The target is a MAPEG family protein from Alphaproteobacteria.

Target sequence: MNLLLIVSAIAGFGCAIGHSYLSERYILRPLYAATNGSRILENPVNRRLMYAMWHLPSIAWSLVAAATLWMFFAPQWFDATASTLLLYFGIGIYMPAALWNAIAFRGPHVGNILLTIASLALWFGVNV

Starting minibinder sequence: NFFKYFSLFPKELDNAEPVDGAEGSFKKMNKIMQKLIKAKDDDGDDNDADVLMVFFIMSWITF

Folding the sequences together gives this model.
Amino acid sequence: MNLLLIVSAIAGFGCAIGHSYLSERYILRPLYAATNGSRILENPVNRRLMYAMWHLPSIAWSLVAAATLWMFFAPQWFDATASTLLLYFGIGIYMPAALWNAIAFRGPHVGNILLTIASLALWFGVNV
Amino acid sequence: NFFKYFSLFPKELDNAEPVDGAEGSFKKMNKIMQKLIKAKDDDGDDNDADVLMVFFIMSWITF
């Protein structure tokens, strides 16, 4: 059932790309274009921190997806301990974001659906 | 104060109508962030860490 690892990686990378694209377009770019004389937004340290914060989830999801592909293409690198760590840390990164998103926006949205798909495909890809 | 700004975030989310698609959720989050920034600026407090922590949380739950 190793093809489920590919499904998981596609969902994880899809979330990462989509989140970063939408963060740039609808969060970061508008915030920096409209400083409004804000002390917070005029501080270049704060701007750099906010930029990093809004891309950090995408980095985390990409790392899990890349490790999932690594396990698919080079399974000799992954003993039982490594596979179990990837499974638990991967789900532990994907699913809390999905749950909070579903609670915050009161139901299924593309983000929580994709993160759930990434988690389930990883679980069944490792265990089946 | 972290709790001051953290409590504003759920209140503004509850005022929001359900949004269509991920694009709408990001636009709504941008509006909430603008309100939090204004509230922080109006308070005159020069310690930004509390509101930045709220923004960090918002980044993880938005999509």
């Amino acid at each position: 059932m190793n093809l489920l690892l590919i499904v998981s990686a596609i969902a994880g990378f899809g979330c990462a790309i989509g989140h970063s694209y939408l963060s740039e377009r609808y969060i970061l770019r508008p915030l920096y274009a409209a400083t409004n004389g804000s002390r917070i937004l005029e501080n270049p340290v704060n701007r750099r921190l906010m930029y990093a914060m809004w891309h950090l989830p995408s980095i985390a999801w990409s790392l899990v997806a890349a490790a999932t592909l690594w396990m698919f293409f080079a399974p000799q690198w992954f003993d039982a301990t490594a596979s179990t760590l990837l499974l638990y840390f991967g789900i532990g990164i994907y699913m809390p974001a999905a749950l909070w998103n579903a609670i915050a926006f009161r139901g299924p949205h593309v983000g929580n659906i994709l993160l759930t798909i990434a988690s389930l495909a990883l679980w069944f890809g490792v265990n089946v | 104060n972290f709790f001051k700004y953290f409590s504003l975030f759920p209140k503004e989310l509850d005022n929001a109508e359900p949004v269509d698609g991920a694009e709408g959720s990001f636009k709504k989050m941008n509006k909430i962030m603008q309100k939090l920034i204004k509230a922080k600026d109006d308070d005159g407090d020069d310690n930004d860490a509390d509101v930045l922590m709220v923004f960090f949380i918002m980044s993880w739950i938005t999509f």

All structures and binding outcomes here are computed predictions, and none has been measured in an experiment.

Problem: The binder's D48, in helix 3, forms a salt bridge with the target's R39 and a hydrogen bond with its N46. What does D48A do?

Solution: Predicted binding is about the same, so the starting design remains the running best. A48 packs against target I40, and binder D41 gains hydrogen bonds to target R39 and I40, which may offset the lost bonds.

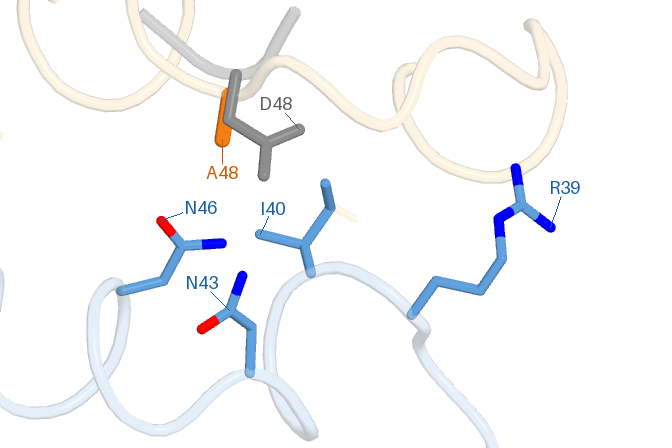
D48A is shown with the old side chain in gray, the new one in orange, and target R39, I40, N43 and N46 in blue. In every panel, a dashed line is a polar contact in that particular model; the text follows the consensus of the predictions, so the two can differ.

Problem: Binder E23 hydrogen-bonds to target Y26, binder I37 touches target L31 and L41, and binder I61 lies against target W100. How do E23D, I37L and I61L fare together?

Solution: The design ties with the running best by the score and is set aside. D23 still touches target Y26 without the hydrogen bond, L37 meets target I40 and L41, and L61 retains the old contacts. These conservative edits probably preserve enough of the fit.

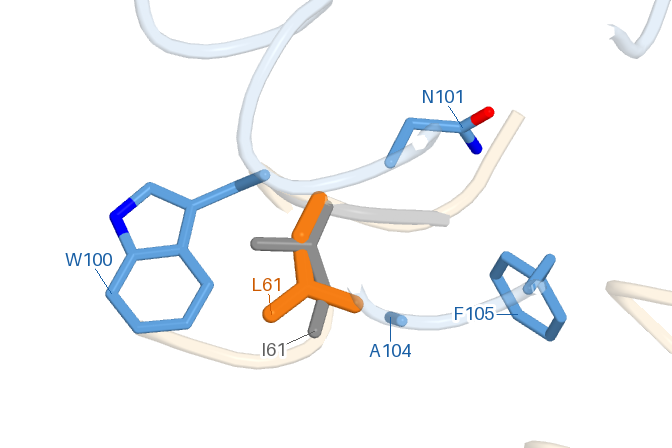
I61L is shown beside target W100, N101, A104 and F105.

Problem: Binder D46, in a loop, grazes target R39, while binder L52 in helix 3 rests on target M50. What follows from D46Y and L52Y?

Solution: By the model, binding is about as likely as before, and neither edit is kept. Y46 lies against target R39. Y52 keeps target M50, adds L49 and M53, and hydrogen-bonds to N46, but the broader contact brings no evident benefit.

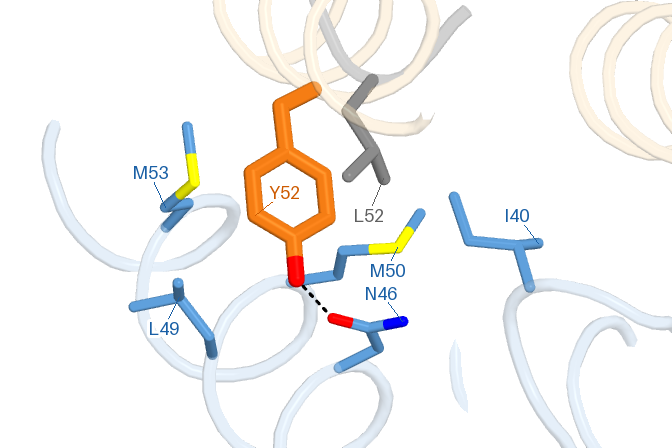
L52Y is shown with target N46, L49, M50 and M53.

Problem: Binder D41, in helix 2, touches and hydrogen-bonds to target S38. Does D41E change anything?

Solution: The design is predicted to bind better and becomes the running best. E41 holds on to target S38, packs against I40, and hydrogen-bonds to the backbone of R39 and I40. The extra methylene probably brings the carboxylate within easier reach of that backbone.

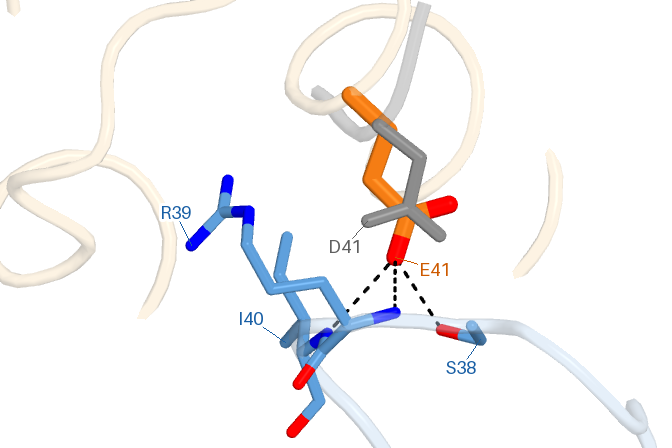
D41E is shown with target S38, R39 and I40.

Problem: Binder D14 forms a salt bridge with target R106, and binder N30 skims target Y26, I27, P30 and L31. Binder S59 touches target W54 and hydrogen-bonds to H19 and the M53 backbone. What comes of D14E, N30L and S59A?

Solution: Predicted binding hardly moves, and the running best stands. L30 packs against target P30 and L31, but E14 loses the salt bridge and A59 loses the bond to target M53. Gains and losses may cancel.

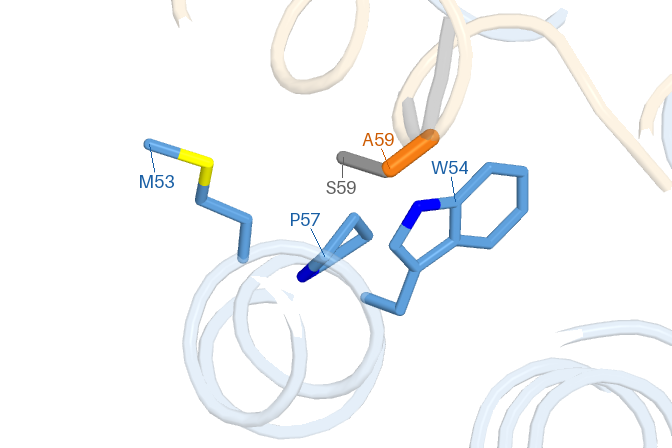
S59A is shown with target M53, W54 and P57.

Problem: Binder P10, in helix 1, has no lasting contact with the target, while binder S59 meets target H19, M53 and W54. What happens when P10L accompanies S59A?

Solution: The pair is predicted to boost binding, and both edits join the running best. A59 keeps target H19 and W54, and binder N30 gains contacts with target Y26 and L31. L10 makes no stable contact either, so direct contacts offer little explanation. Removing a proline may steady helix 1.

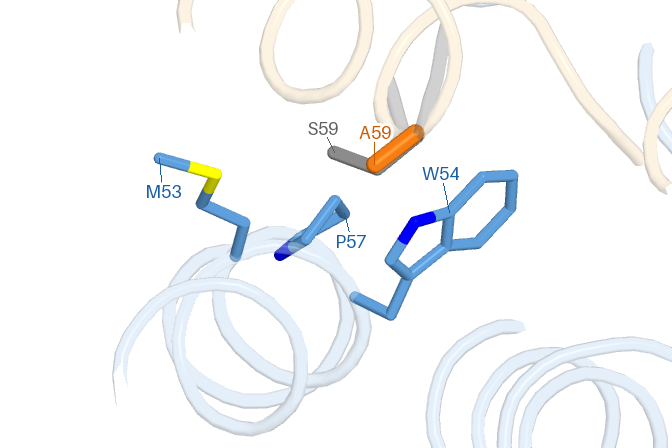
S59A is shown near target M53, W54 and P57.

Problem: Binder K40, in helix 2, leans on target I40. What is the effect of K40Y?

Solution: The design is predicted to bind worse and is dropped. Y40 retains target I40 and hydrogen-bonds to R39, yet binder N30 and Q34 both lose target L31. The bulky ring may shift helix 2 at a cost further along it.

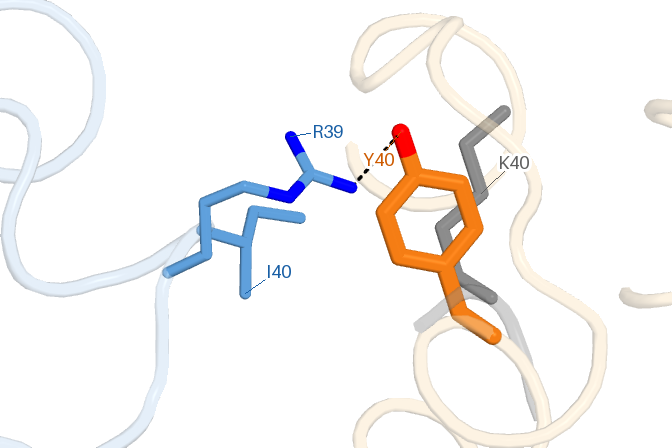
K40Y is shown with target R39 and I40.

Problem: Binder L52 sits against target M50. How does L52V compare?

Solution: Valine is inferior by the score, so leucine stays. V52 touches target M53 in place of M50. It is probably too short to reach M50, and its branching also suits a helix less well.

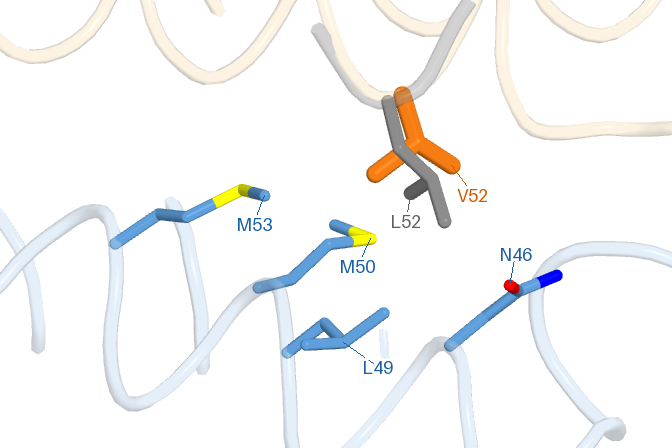
L52V is shown with target N46, L49, M50 and M53.

Problem: Binder A59 touches target W54 and bonds through its backbone to target H19. What does the reversal A59S do?

Solution: Predicted binding is essentially unchanged, and A59 stays. Serine restores the hydrogen bond to the target's M53 backbone without apparent benefit. Since either residue serves here, P10L was probably responsible for the earlier gain.

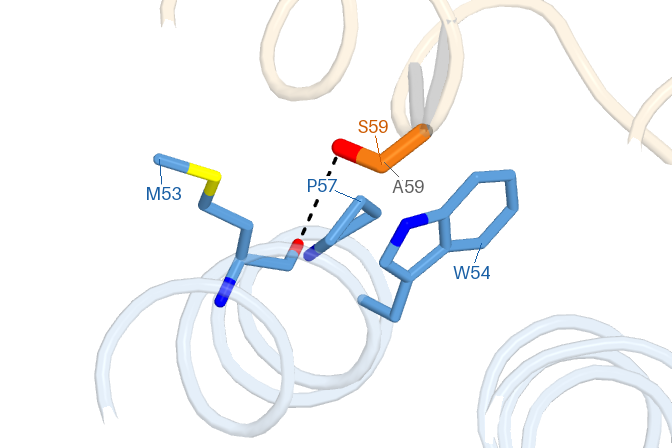
A59S is shown with target M53, W54 and P57.

Problem: Binder P18, in a loop, has no stable target contact. In helix 2, binder K28 brushes target F105, and binder N30 touches target L31 and bonds to the Y26 backbone. What do P18D, K28M and N30L do together?

Solution: By the model, this design is more likely to bind, and all three edits enter the running best. D18 forms a salt bridge with target R106, which also bonds to the backbone of binder A16. M28 packs against target F105, and L30 against target P30 and L31. Charge pairing and hydrophobic coverage both plausibly help, though no edit can be credited alone.

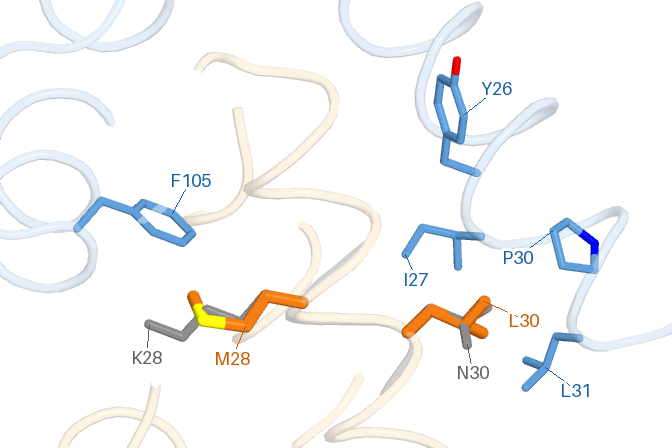
N30L and K28M are shown with target Y26, I27, P30, L31 and F105.

Problem: Binder I37 now contacts target I40 and L41, and binder F56 in helix 3 contacts target M53 and L56. How do I37Y and F56M fare?

Solution: They are predicted to diminish binding and are discarded. M56 keeps the same partners, whereas Y37 trades target L41 for R39, and binder E41 loses target S38. Tyrosine may crowd this corner, although losing the F56 ring could also matter.

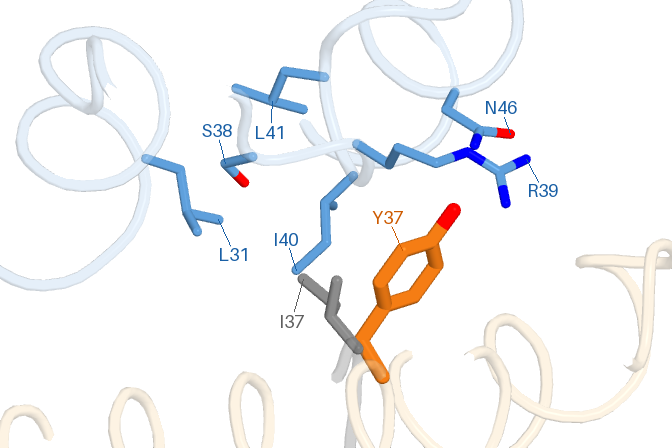
I37Y is shown with target S38, R39, I40 and L41.

Problem: Binder L52 still rests on target M50. What happens with L52A?

Solution: The design is predicted to bind worse, leaving the running best in place. A52 only grazes target M53. Alongside the valine and tyrosine results, this suggests that the position needs enough length to reach target M50.

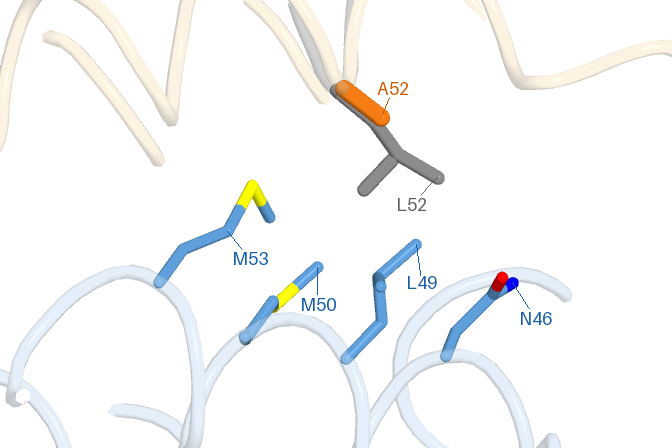
L52A is shown with target N46, L49, M50 and M53.

Problem: Binder F26, in helix 2, nestles among target H19, L22, S23, Y26, I27 and W54. Binder D48 pairs with target R39 and also contacts I40 and N46. What results from F26M and D48N?

Solution: The design is far inferior by the score and is rejected. M26 loses target H19 and W54, while N48 keeps only target I40. Because D48A was tolerated in the starting design, the likelier cause is removing the aromatic ring from its pocket.

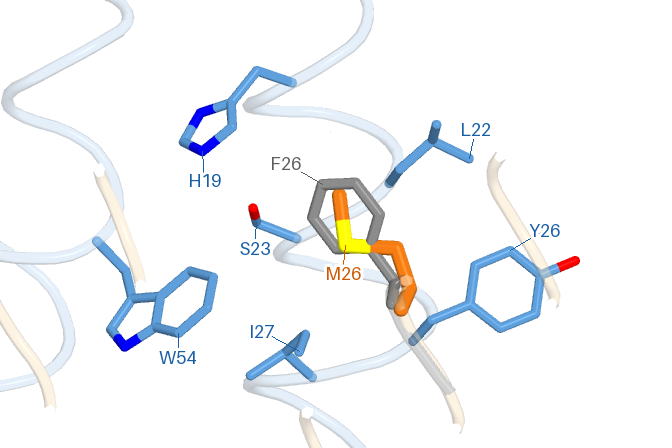
F26M is shown among target H19, L22, S23, Y26, I27 and W54.

Problem: Binder V19, in a loop, touches target F105, while binder F26 and A59 both contact target H19 and W54. What do V19S, F26S and A59I bring?

Solution: Binding is much less likely, by the model, and none of the edits is kept. S19 scarcely reaches target F105, and S26 retains only target Y26 and I27. I59 touches target M53, W54 and P57 but loses the bond to H19. Emptying the pocket around binder position 26 is a plausible cause, though the other edits may contribute.

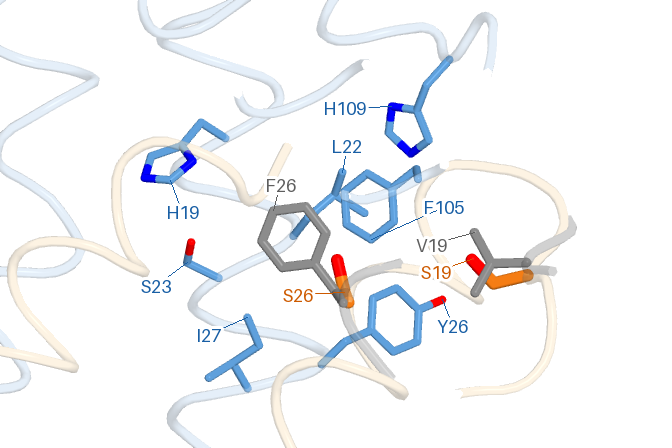
F26S and V19S are shown with target H19, L22, Y26, I27, F105 and H109.

Problem: In helix 2, binder S25 touches target F105, and binder I37 touches target I40 and L41. What is the effect of S25Y with I37Y?

Solution: The design is predicted to bind far worse, so the running best holds. Y25 meets target A104 and F105, and Y37 meets target S38 and I40, but binder F26 loses target H19 and W54. The added rings may displace helix 2 and partly unseat that phenylalanine.

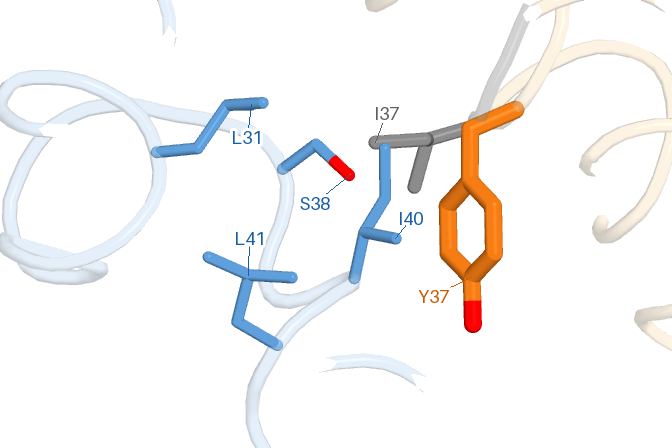
I37Y is shown with target L31, S38, I40 and L41.

Problem: Binder I61, in helix 3, packs against target W100 and bonds through its backbone to N101. How does I61W fare?

Solution: It is level with the running best by the score, and isoleucine stays. The binder's new tryptophan makes the same contacts, suggesting that there is room for bulk here but little use for it.

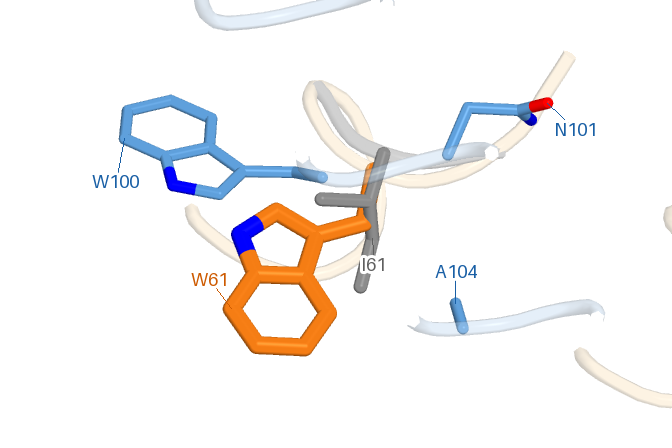
I61W is shown with target W100, N101 and A104.

Problem: Binder A16, in a loop, bonds through its backbone to target R106. Binder E23 hydrogen-bonds to target Y26, and binder A59 contacts target H19 and W54. What follows from A16G, E23L and A59G?

Solution: Together they are predicted to diminish binding and are not kept. G16 and L23 lose those hydrogen bonds, G59 no longer packs against target W54, and binder F26 and K27 lose target Y26. Lost contacts and the flexibility of glycine could both contribute.

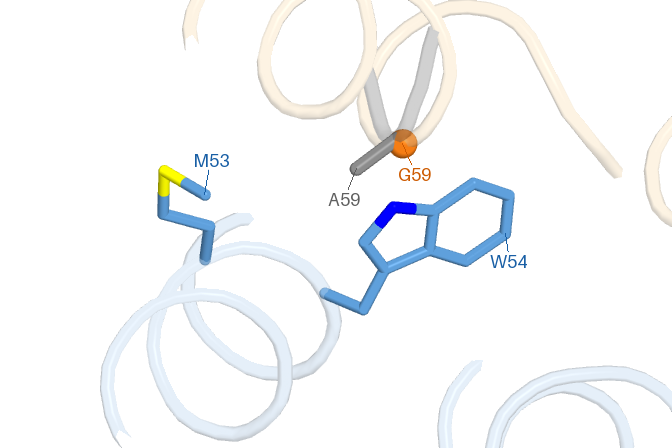
A59G is shown with target M53 and W54.

The overall best design carries P10L, P18D, K28M, N30L, D41E and S59A, and is predicted to bind far better than the start.

Final sequence: NFFKYFSLFLKELDNAEDVDGAEGSFKMMLKIMQKLIKAKEDDGDDNDADVLMVFFIMAWITF

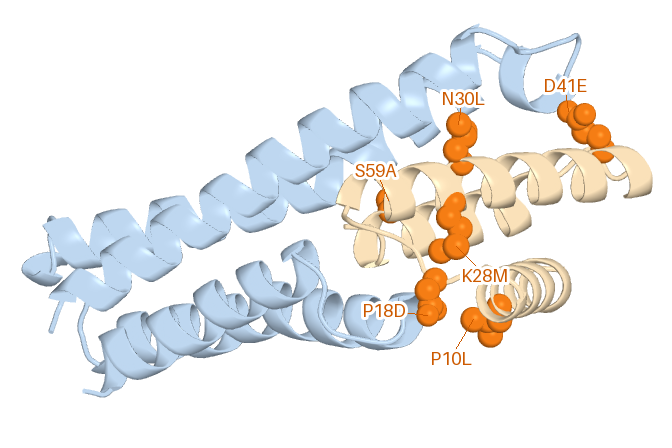
The final complex is shown with the target in pale blue, the binder in pale orange, and side chains that differ from the start as orange spheres.

For this target, the predictions favor a hydrophobic interface with acidic residues at its edges. At binder position 26 they favor phenylalanine, reaching target H19 and W54. Binder position 52 appears to need a side chain long enough to meet target M50, and leucine suffices. Glutamate at binder position 41, bonding along target S38 to I40, is the only edit predicted to boost binding when tried alone.

The predictions also favor, as a group, binder D18 facing target R106, binder M28 on target F105, and binder L30 on target P30 and L31. Elsewhere on the binder, leucine seems preferable to proline at position 10, alanine or serine suits 59, and 61 accepts several large hydrophobic side chains.

They disfavor shortening binder position 52 and placing tyrosine at 40. On the evidence of combined edits, they also disfavor removing the binder's ring at 26, adding tyrosine at 25 or 37, and introducing glycine at 16 or 59.